Researcher: The binder covers a patch of strands and loops rich in arginine and lysine on a DUF2914 domain-containing protein from Myxococcota. It is a helical minibinder of 64 residues.

Target: MKSTRWIVMGLCLALSSTAFAEAAKGDVAAEVKAGTGVEKRAVVGEGTTFPAGTTVWVWSRVKGAEGSVKHVWKRDGNPVWTATLRVGSRLWSTQSRRTIPKAGAWEVDVQTADGASIGTIAFTVQ

Starting binder: MSEYERYLQEVKERYRRSPGIKASQFLDQLLDEMEAQGMSEDDMEEIIDLFFRALAQGELPADQ

This is the structural model for those sequences.
Amino acid sequence: MKSTRWIVMGLCLALSSTAFAEAAKGDVAAEVKAGTGVEKRAVVGEGTTFPAGTTVWVWSRVKGAEGSVKHVWKRDGNPVWTATLRVGSRLWSTQSRRTIPKAGAWEVDVQTADGASIGTIAFTVQ
Amino acid sequence: MSEYERYLQEVKERYRRSPGIKASQFLDQLLDEMEAQGMSEDDMEEIIDLFFRALAQGELPADQ
């Protein structure tokens, strides 16, 4: 005779890993903005919607990293271009840009050299 | 901006008087000091940029 009777309640793993706010205390983080230009360390024409044909600039201020970071440009969720950018000190602004001829949903993910995401910006091209 | 420019000159002079220090070590200490003084991130990064420019132009030695 065998038959173990037990009721398995589905255990929902409550997802509570929202640690995006802890980057300021020596952890690596980035502030990220998009616009139509960058002058010195300020985004010009900041926004999240741009006409087709716009050269979109993505600026980030990186904190707590040195060496390099990446801007991974994604269209409709698919990576299409990666810019590798120098980070010369623990506080460093840098940017990349791309002319976008067609409508689409875009995200630029700022990553450490090891691929960890430290900030992101989403925008649309119409 | 004379207070800002005076601070930059003091930073440069301190670096020149610190033989053997690497620029990266010096910048790390400088960032701690600027944060402790309550400087804005824009002001801190401007000082960093000007320091790297001085290195690149040969105004400061790259490695002492």

Modeller: All the structures and outcomes here come from computation, and none from experiment.

Researcher: What happens on changing leucine 31 to isoleucine? In the binder's second helix, Leu31 lies against target Arg90 and Leu91.

Modeller: That gives a predicted gain, and the variant becomes the template, the design that further edits build on. The binder shifts, and Ile31 touches only Arg90. Branching nearer the backbone may favor the new seating, though the contacts alone don't explain it.

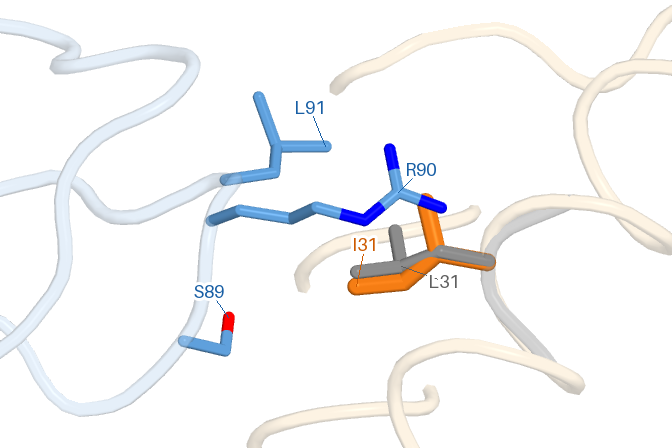
Leucine 31 to isoleucine near target Ser89, Arg90 and Leu91, with the old side chain gray, the new one orange and target residues blue. Each close-up shows one of several predicted models, with close polar atoms joined by dashes; the discussion ignores those that don't recur across predictions.

Researcher: What about glutamate 13 to arginine and arginine 14 to asparagine in the first helix, with alanine 36 to arginine in the second? None has a steady target contact.

Modeller: A gain is predicted, so all three enter the template. The pose moves and Asn14 meets Val8 and Met9 near the target's N-terminus, while neither new arginine finds a lasting partner. That added contact may help, but the edits' contributions can't be separated.

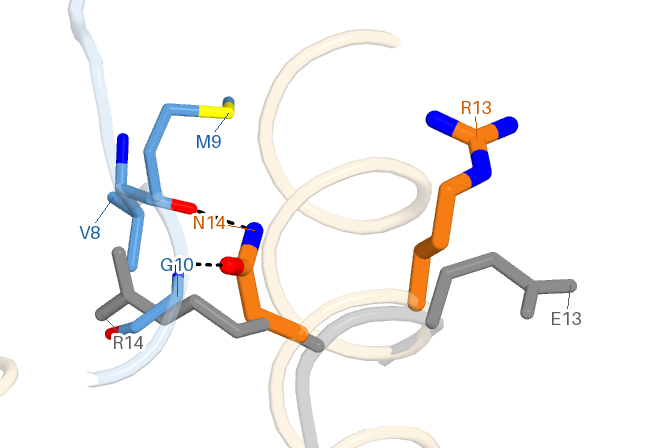
Arginine 14 to asparagine and glutamate 13 to arginine, with target Val8, Met9 and Gly10.

Researcher: And glutamate 45 to glutamine? From the third helix, Glu45 contacts target Arg41, Leu91, Trp92 and Ser93, forms a salt bridge with Arg61, and hydrogen bonds to Ser93's side chain and backbone.

Modeller: The predicted loss is large, and Glu45 stays. Gln45 retains only the Arg41 contact. Since glutamine is similar in size but neutral, the charged carboxylate is probably what holds this network together.

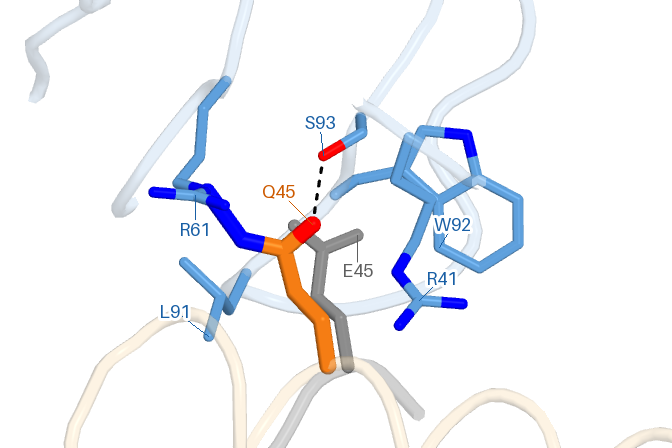
Glutamate 45 to glutamine among target Arg41, Arg61, Leu91, Trp92 and Ser93.

Researcher: Suppose we pair glutamate 41 to arginine with glutamate 45 to tyrosine. Glu45 has that network, and nearby Glu41 touches target Leu91 and bridges to Arg61 and Lys63.

Modeller: This brings a large predicted loss, leaving the template unchanged. The binder has no reliable placement, so new contacts can't be described. Removing two acids and adding a positive charge plausibly clashes with this basic surface.

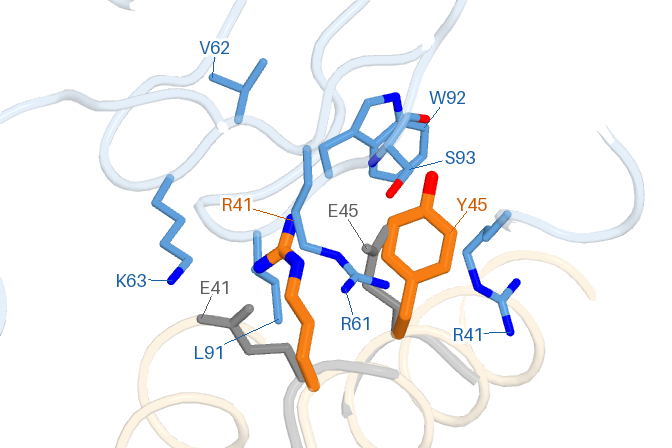
Glutamate 41 to arginine and glutamate 45 to tyrosine, overlaid on the earlier pose near target Arg61, Lys63 and Ser93.

Researcher: How about glutamine 29 to leucine with glutamate 41 to aspartate? Gln29, in the second helix, touches target Leu13. Besides its salt bridges and Leu91 contact, Glu41 sits near the target's like-charged Glu31.

Modeller: Together they yield a predicted gain and join the template. Leu29 only grazes target Leu15. Asp41 keeps the Lys63 bridge, rests on Arg61 and is no longer close to Glu31, while binder Asp42 adds a backbone hydrogen bond with target Arg41. The shorter acid may ease repulsion, though Leu29 could contribute too.

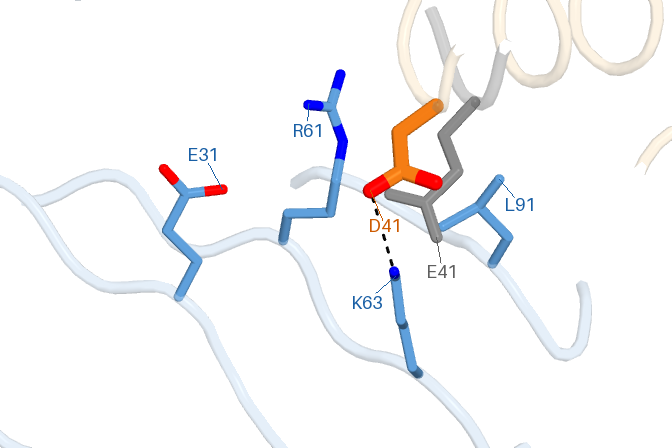
Glutamate 41 to aspartate near target Glu31, Arg61, Lys63 and Leu91.

Researcher: Consider tyrosine 7 to aspartate, methionine 39 to glutamine and glutamate 45 to glutamine. Tyr7, in the first helix, lies on target Ile7 and Val8. Met39, in a loop, has no stable contact, and Glu45 holds its network.

Modeller: The set is dropped after a large predicted loss. Asp7 pairs with target Arg5, and both it and Gln39 reach Trp6. Gln45 hydrogen bonds to Trp92's backbone but lacks the Arg61 and Ser93 links. Its poor showing alone makes it the likeliest cause.

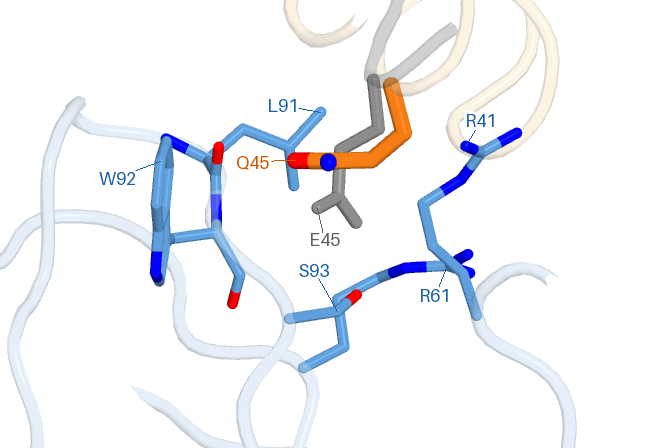
Glutamate 45 to glutamine beside target Arg61, Trp92 and Ser93.

Researcher: What of glutamate 3 to arginine, leucine 29 to asparagine and glutamate 46 to tyrosine? Glu3 touches target Thr4, Leu29 grazes Leu15, and Glu46, in the third helix, bridges to Lys40 and Arg41.

Modeller: They produce a large predicted loss and aren't kept. In a shifted pose, Arg3 and Asn29 have no steady partners, and Tyr46 just brushes target Arg41, which also loses binder Asp42. Stripping acids from that basic loop may be the main cost.

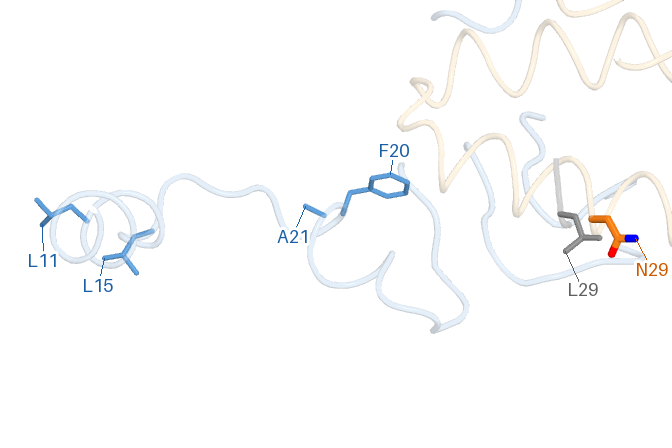
Leucine 29 to asparagine near target Leu11, Leu15, Phe20 and Ala21.

Researcher: Take tyrosine 7 to isoleucine with phenylalanine 52 to aspartate. Tyr7 covers target Ile7 and Val8, and Phe52, in the third helix, covers Gly88 and Trp92.

Modeller: Both aromatics stay, as the variant shows a large predicted loss. The binder moves, its Ile7 has no lasting contact, and Asp52 scarcely reaches target Ser89. A small acid is probably a poor replacement for a ring against tryptophan, but either edit could be responsible.

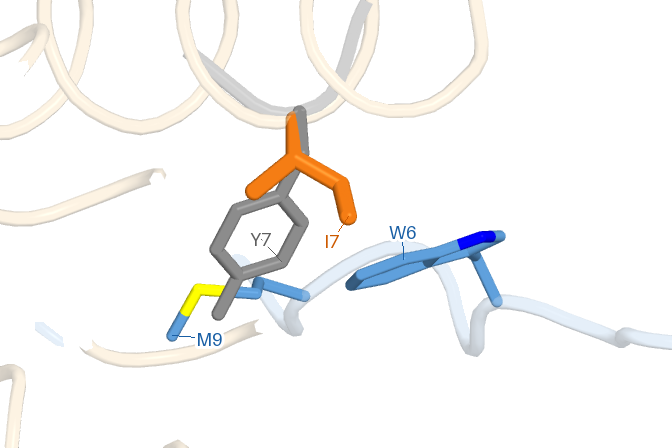
Tyrosine 7 to isoleucine with target Trp6 and Met9.

Researcher: And glycine 38 to leucine? Gly38 is in the loop between the second and third helices, without a steady target contact.

Modeller: A large loss is predicted, so glycine remains. Leu38 finds no partner either, and binder Ile48 loses its contact with target Trp92. Glycine allows backbone angles that leucine disfavors, so the turn may need it to position the third helix.

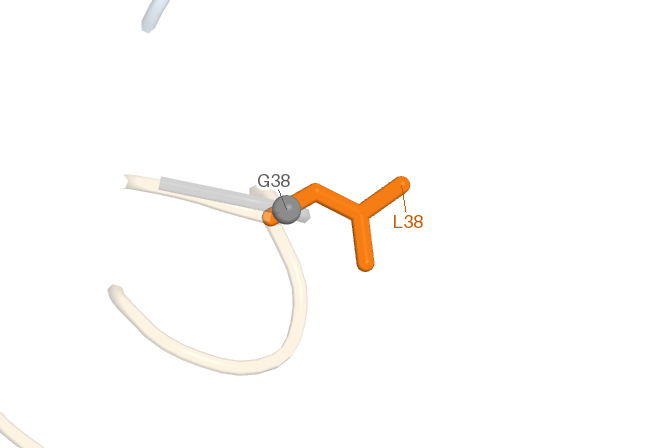
Glycine 38 to leucine, with no target residue close enough to draw.

Researcher: What about glutamate 10 to asparagine with aspartate 28 to tryptophan? Glu10 rests on target Val8. Asp28, in the second helix, holds Arg90 through a salt bridge and a backbone hydrogen bond, close to like-charged Glu66.

Modeller: The result is a predicted loss, and the template stands. Asn10 hardly touches Val8. Trp28 spreads over target Phe20, Ala23, Ala24 and Arg90 and hydrogen bonds to Glu66, with no salt bridge. The ring may be too bulky, or the weaker Val8 contact may matter.

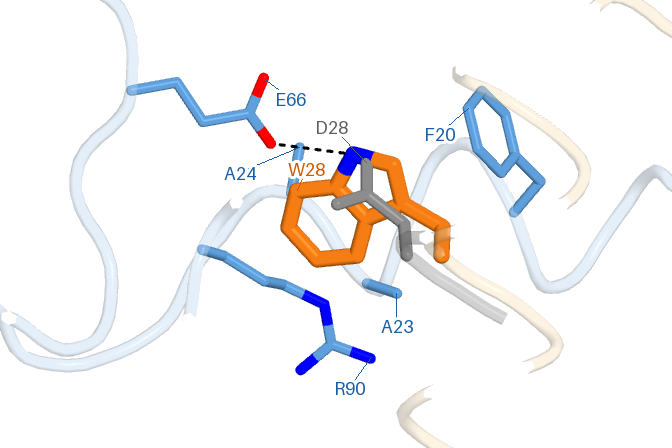
Aspartate 28 to tryptophan among target Phe20, Ala23, Ala24, Glu66 and Arg90.

Researcher: How does aspartate 41 to tyrosine fare? Asp41 touches target Arg61 and bridges to Lys63.

Modeller: The prediction is essentially unchanged, and Asp41 stays. Tyr41 lies along Arg61, Lys63 and Leu91 and hydrogen bonds to Lys63, which gains a salt bridge from binder Glu35. These contacts seem to make up for the missing charge.

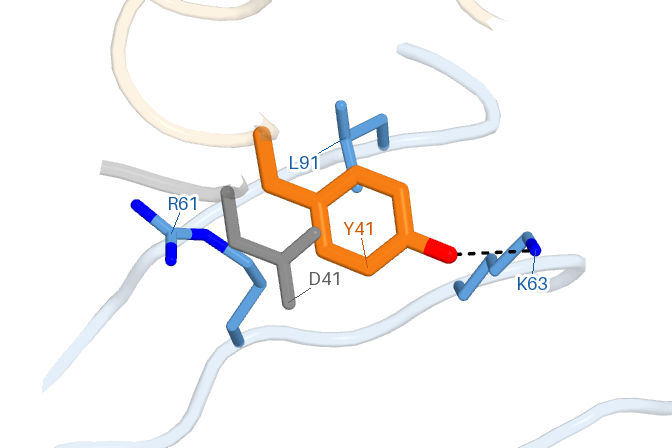
Aspartate 41 to tyrosine against target Arg61, Lys63 and Leu91.

Researcher: Then glutamate 3 to proline with aspartate 28 to serine? Glu3 meets target Thr4, and Asp28 holds Arg90 near Glu66.

Modeller: Neither gain nor loss is predicted, so the template holds. Pro3 touches target Thr4 and Trp6, and Ser28 hydrogen bonds to Arg90. Losing the salt bridge may be offset by removing the repulsion with Glu66.

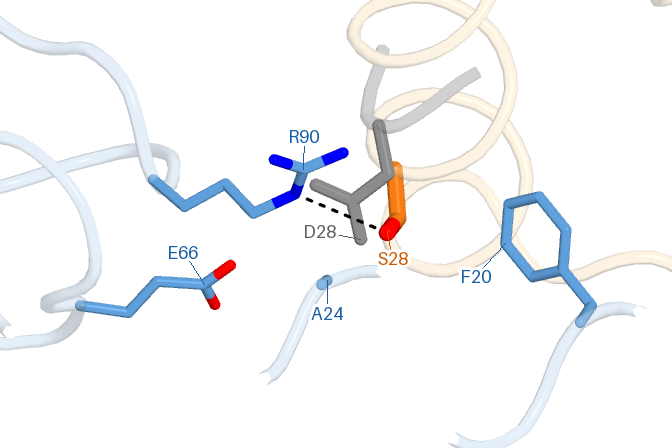
Aspartate 28 to serine near target Glu66 and Arg90.

Researcher: Consider glutamate 10 to leucine, asparagine 14 to glutamate and aspartate 32 to glutamate. Glu10 and Asn14 touch target Val8, Asn14 hydrogen bonds to the backbone of Val8 and Cys12, and Asp32, in the second helix, bridges to Arg90.

Modeller: This comes out about level in the predictions and isn't adopted. The pose shifts, Leu10 meets target Leu11, Glu14 skims Leu15, and Glu32 skims Glu22 to Ala24. New nonpolar contact might balance the lost polar links.

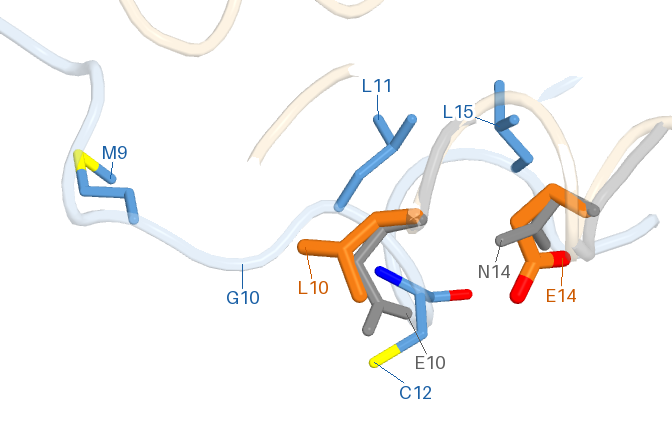
Asparagine 14 to glutamate and glutamate 10 to leucine near target Leu11, Cys12 and Leu15.

Researcher: What about valine 11 to threonine, aspartate 32 to glutamate and glutamate 46 to aspartate? Val11 brushes target Val8, Asp32 pairs with Arg90, and Glu46 with Lys40 and Arg41.

Modeller: A predicted loss keeps these out of the template. The binder shifts, Thr11 has no steady contact, and Asp46 keeps both bridges. Glu32 moves to target Phe20, and binder Asp28 also loses its bonds to Arg90, which may contribute.

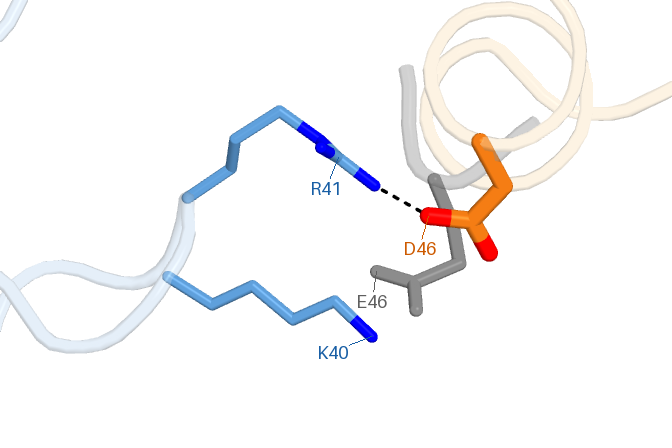
Glutamate 46 to aspartate beside target Lys40 and Arg41.

Researcher: And aspartate 42 to methionine, methionine 44 to lysine and aspartate 49 to tryptophan, all in the third helix? Asp42 bridges to target Arg41 and Arg61, Met44 lies on Leu91, and Asp49 bridges to Arg41.

Modeller: With a large predicted loss, they are set aside. In the altered pose, Met42 grazes Arg61, Lys44 still touches Leu91, and Trp49 leans on Arg41. Binder Glu46 also loses target Lys40. The helix probably becomes too weakly acidic for this surface.

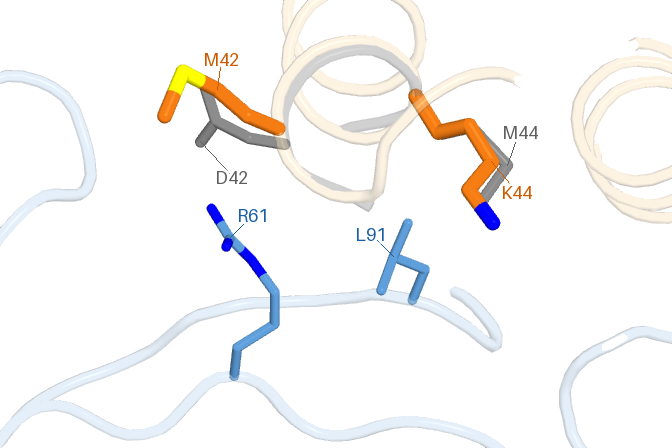
Aspartate 42 to methionine and methionine 44 to lysine near target Arg61 and Leu91.

Researcher: Suppose we combine leucine 27 to isoleucine with glutamate 45 to arginine. Leu27, in the second helix, skims target Ser89, while Glu45 links Arg61 and Ser93.

Modeller: The loss predicted is large, and neither is retained. The binder moves, Ile27 meets target Arg90, and Arg45 sits near like-charged Arg41 without the old network. Every variant lacking Glu45 fares badly, suggesting that the site needs its carboxylate.

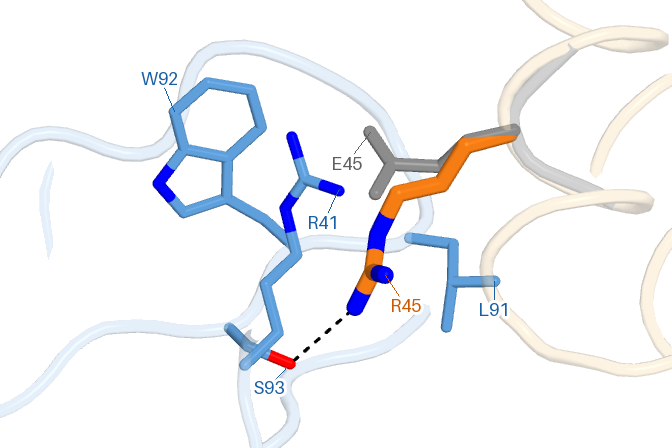
Glutamate 45 to arginine near target Arg41, Leu91, Trp92 and Ser93.

Researcher: What about phenylalanine 26 to isoleucine with glutamate 46 to aspartate? Phe26, in the second helix, has no consistent target contact, and Glu46 bridges to Lys40 and Arg41.

Modeller: That is a predicted loss, so the template is unchanged. The pose shifts, Ile26 reaches target Leu15, and Asp46 keeps both bridges. The contacts don't explain the result. Both Asp46 variants lose ground, so length may matter, but that edit never appears alone.

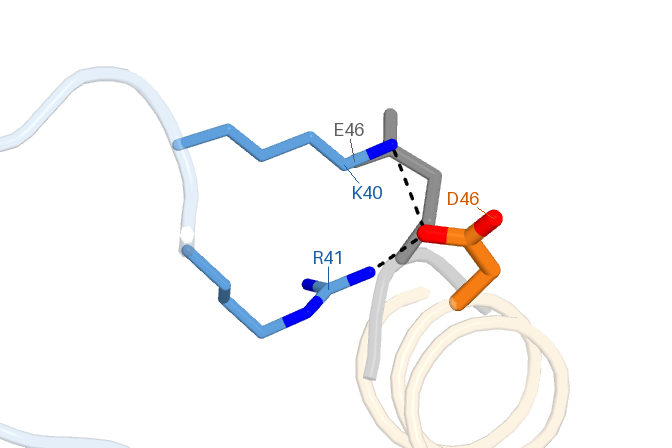
Glutamate 46 to aspartate with target Lys40 and Arg41.

Researcher: Which design is best overall?

Modeller: The template carrying Arg13, Asn14, Leu29, Ile31, Arg36 and Asp41. It shows a large predicted gain over the start, with a confidently modelled interface.

Its sequence: MSEYERYLQEVKRNYRRSPGIKASQFLDLLIDEMERQGMSDDDMEEIIDLFFRALAQGELPADQ

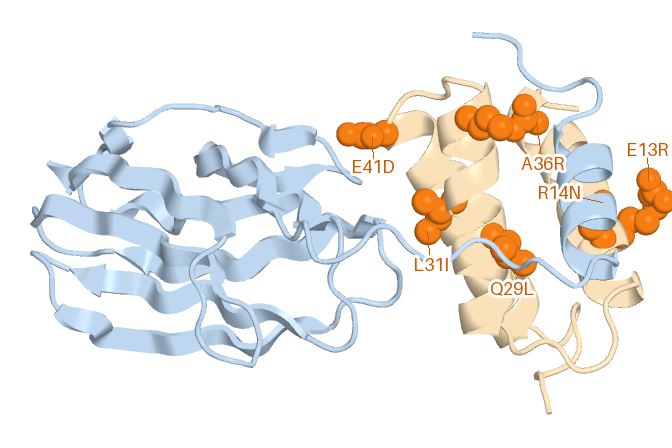
The final complex, with the target pale blue, the binder pale orange and side chains differing from the start as orange spheres.

Researcher: So what does this target want from a binder?

Modeller: The predictions favor an acidic third helix, above all Glu45 linking target Arg61 and Ser93. Binder Asp42, Glu46 and Asp49 engage target Lys40, Arg41 and Arg61, while nonpolar Met44, Ile48 and Phe52 cover Leu91 and Trp92, though the evidence for these comes from contacts and combined edits. Position 41 accepts aspartate or tyrosine opposite target Lys63.

At target Arg90, the favored arrangement is Ile31 flanked by small polar residues: aspartate or serine at 28, and aspartate at 32. Binder Tyr7, Glu10 and Asn14 meet the target's N-terminal helix, where the contacts seem more adaptable.

The predictions argue against replacing Glu45, putting leucine in place of the loop's Gly38, or trading several third-helix acids for bulky or positive side chains.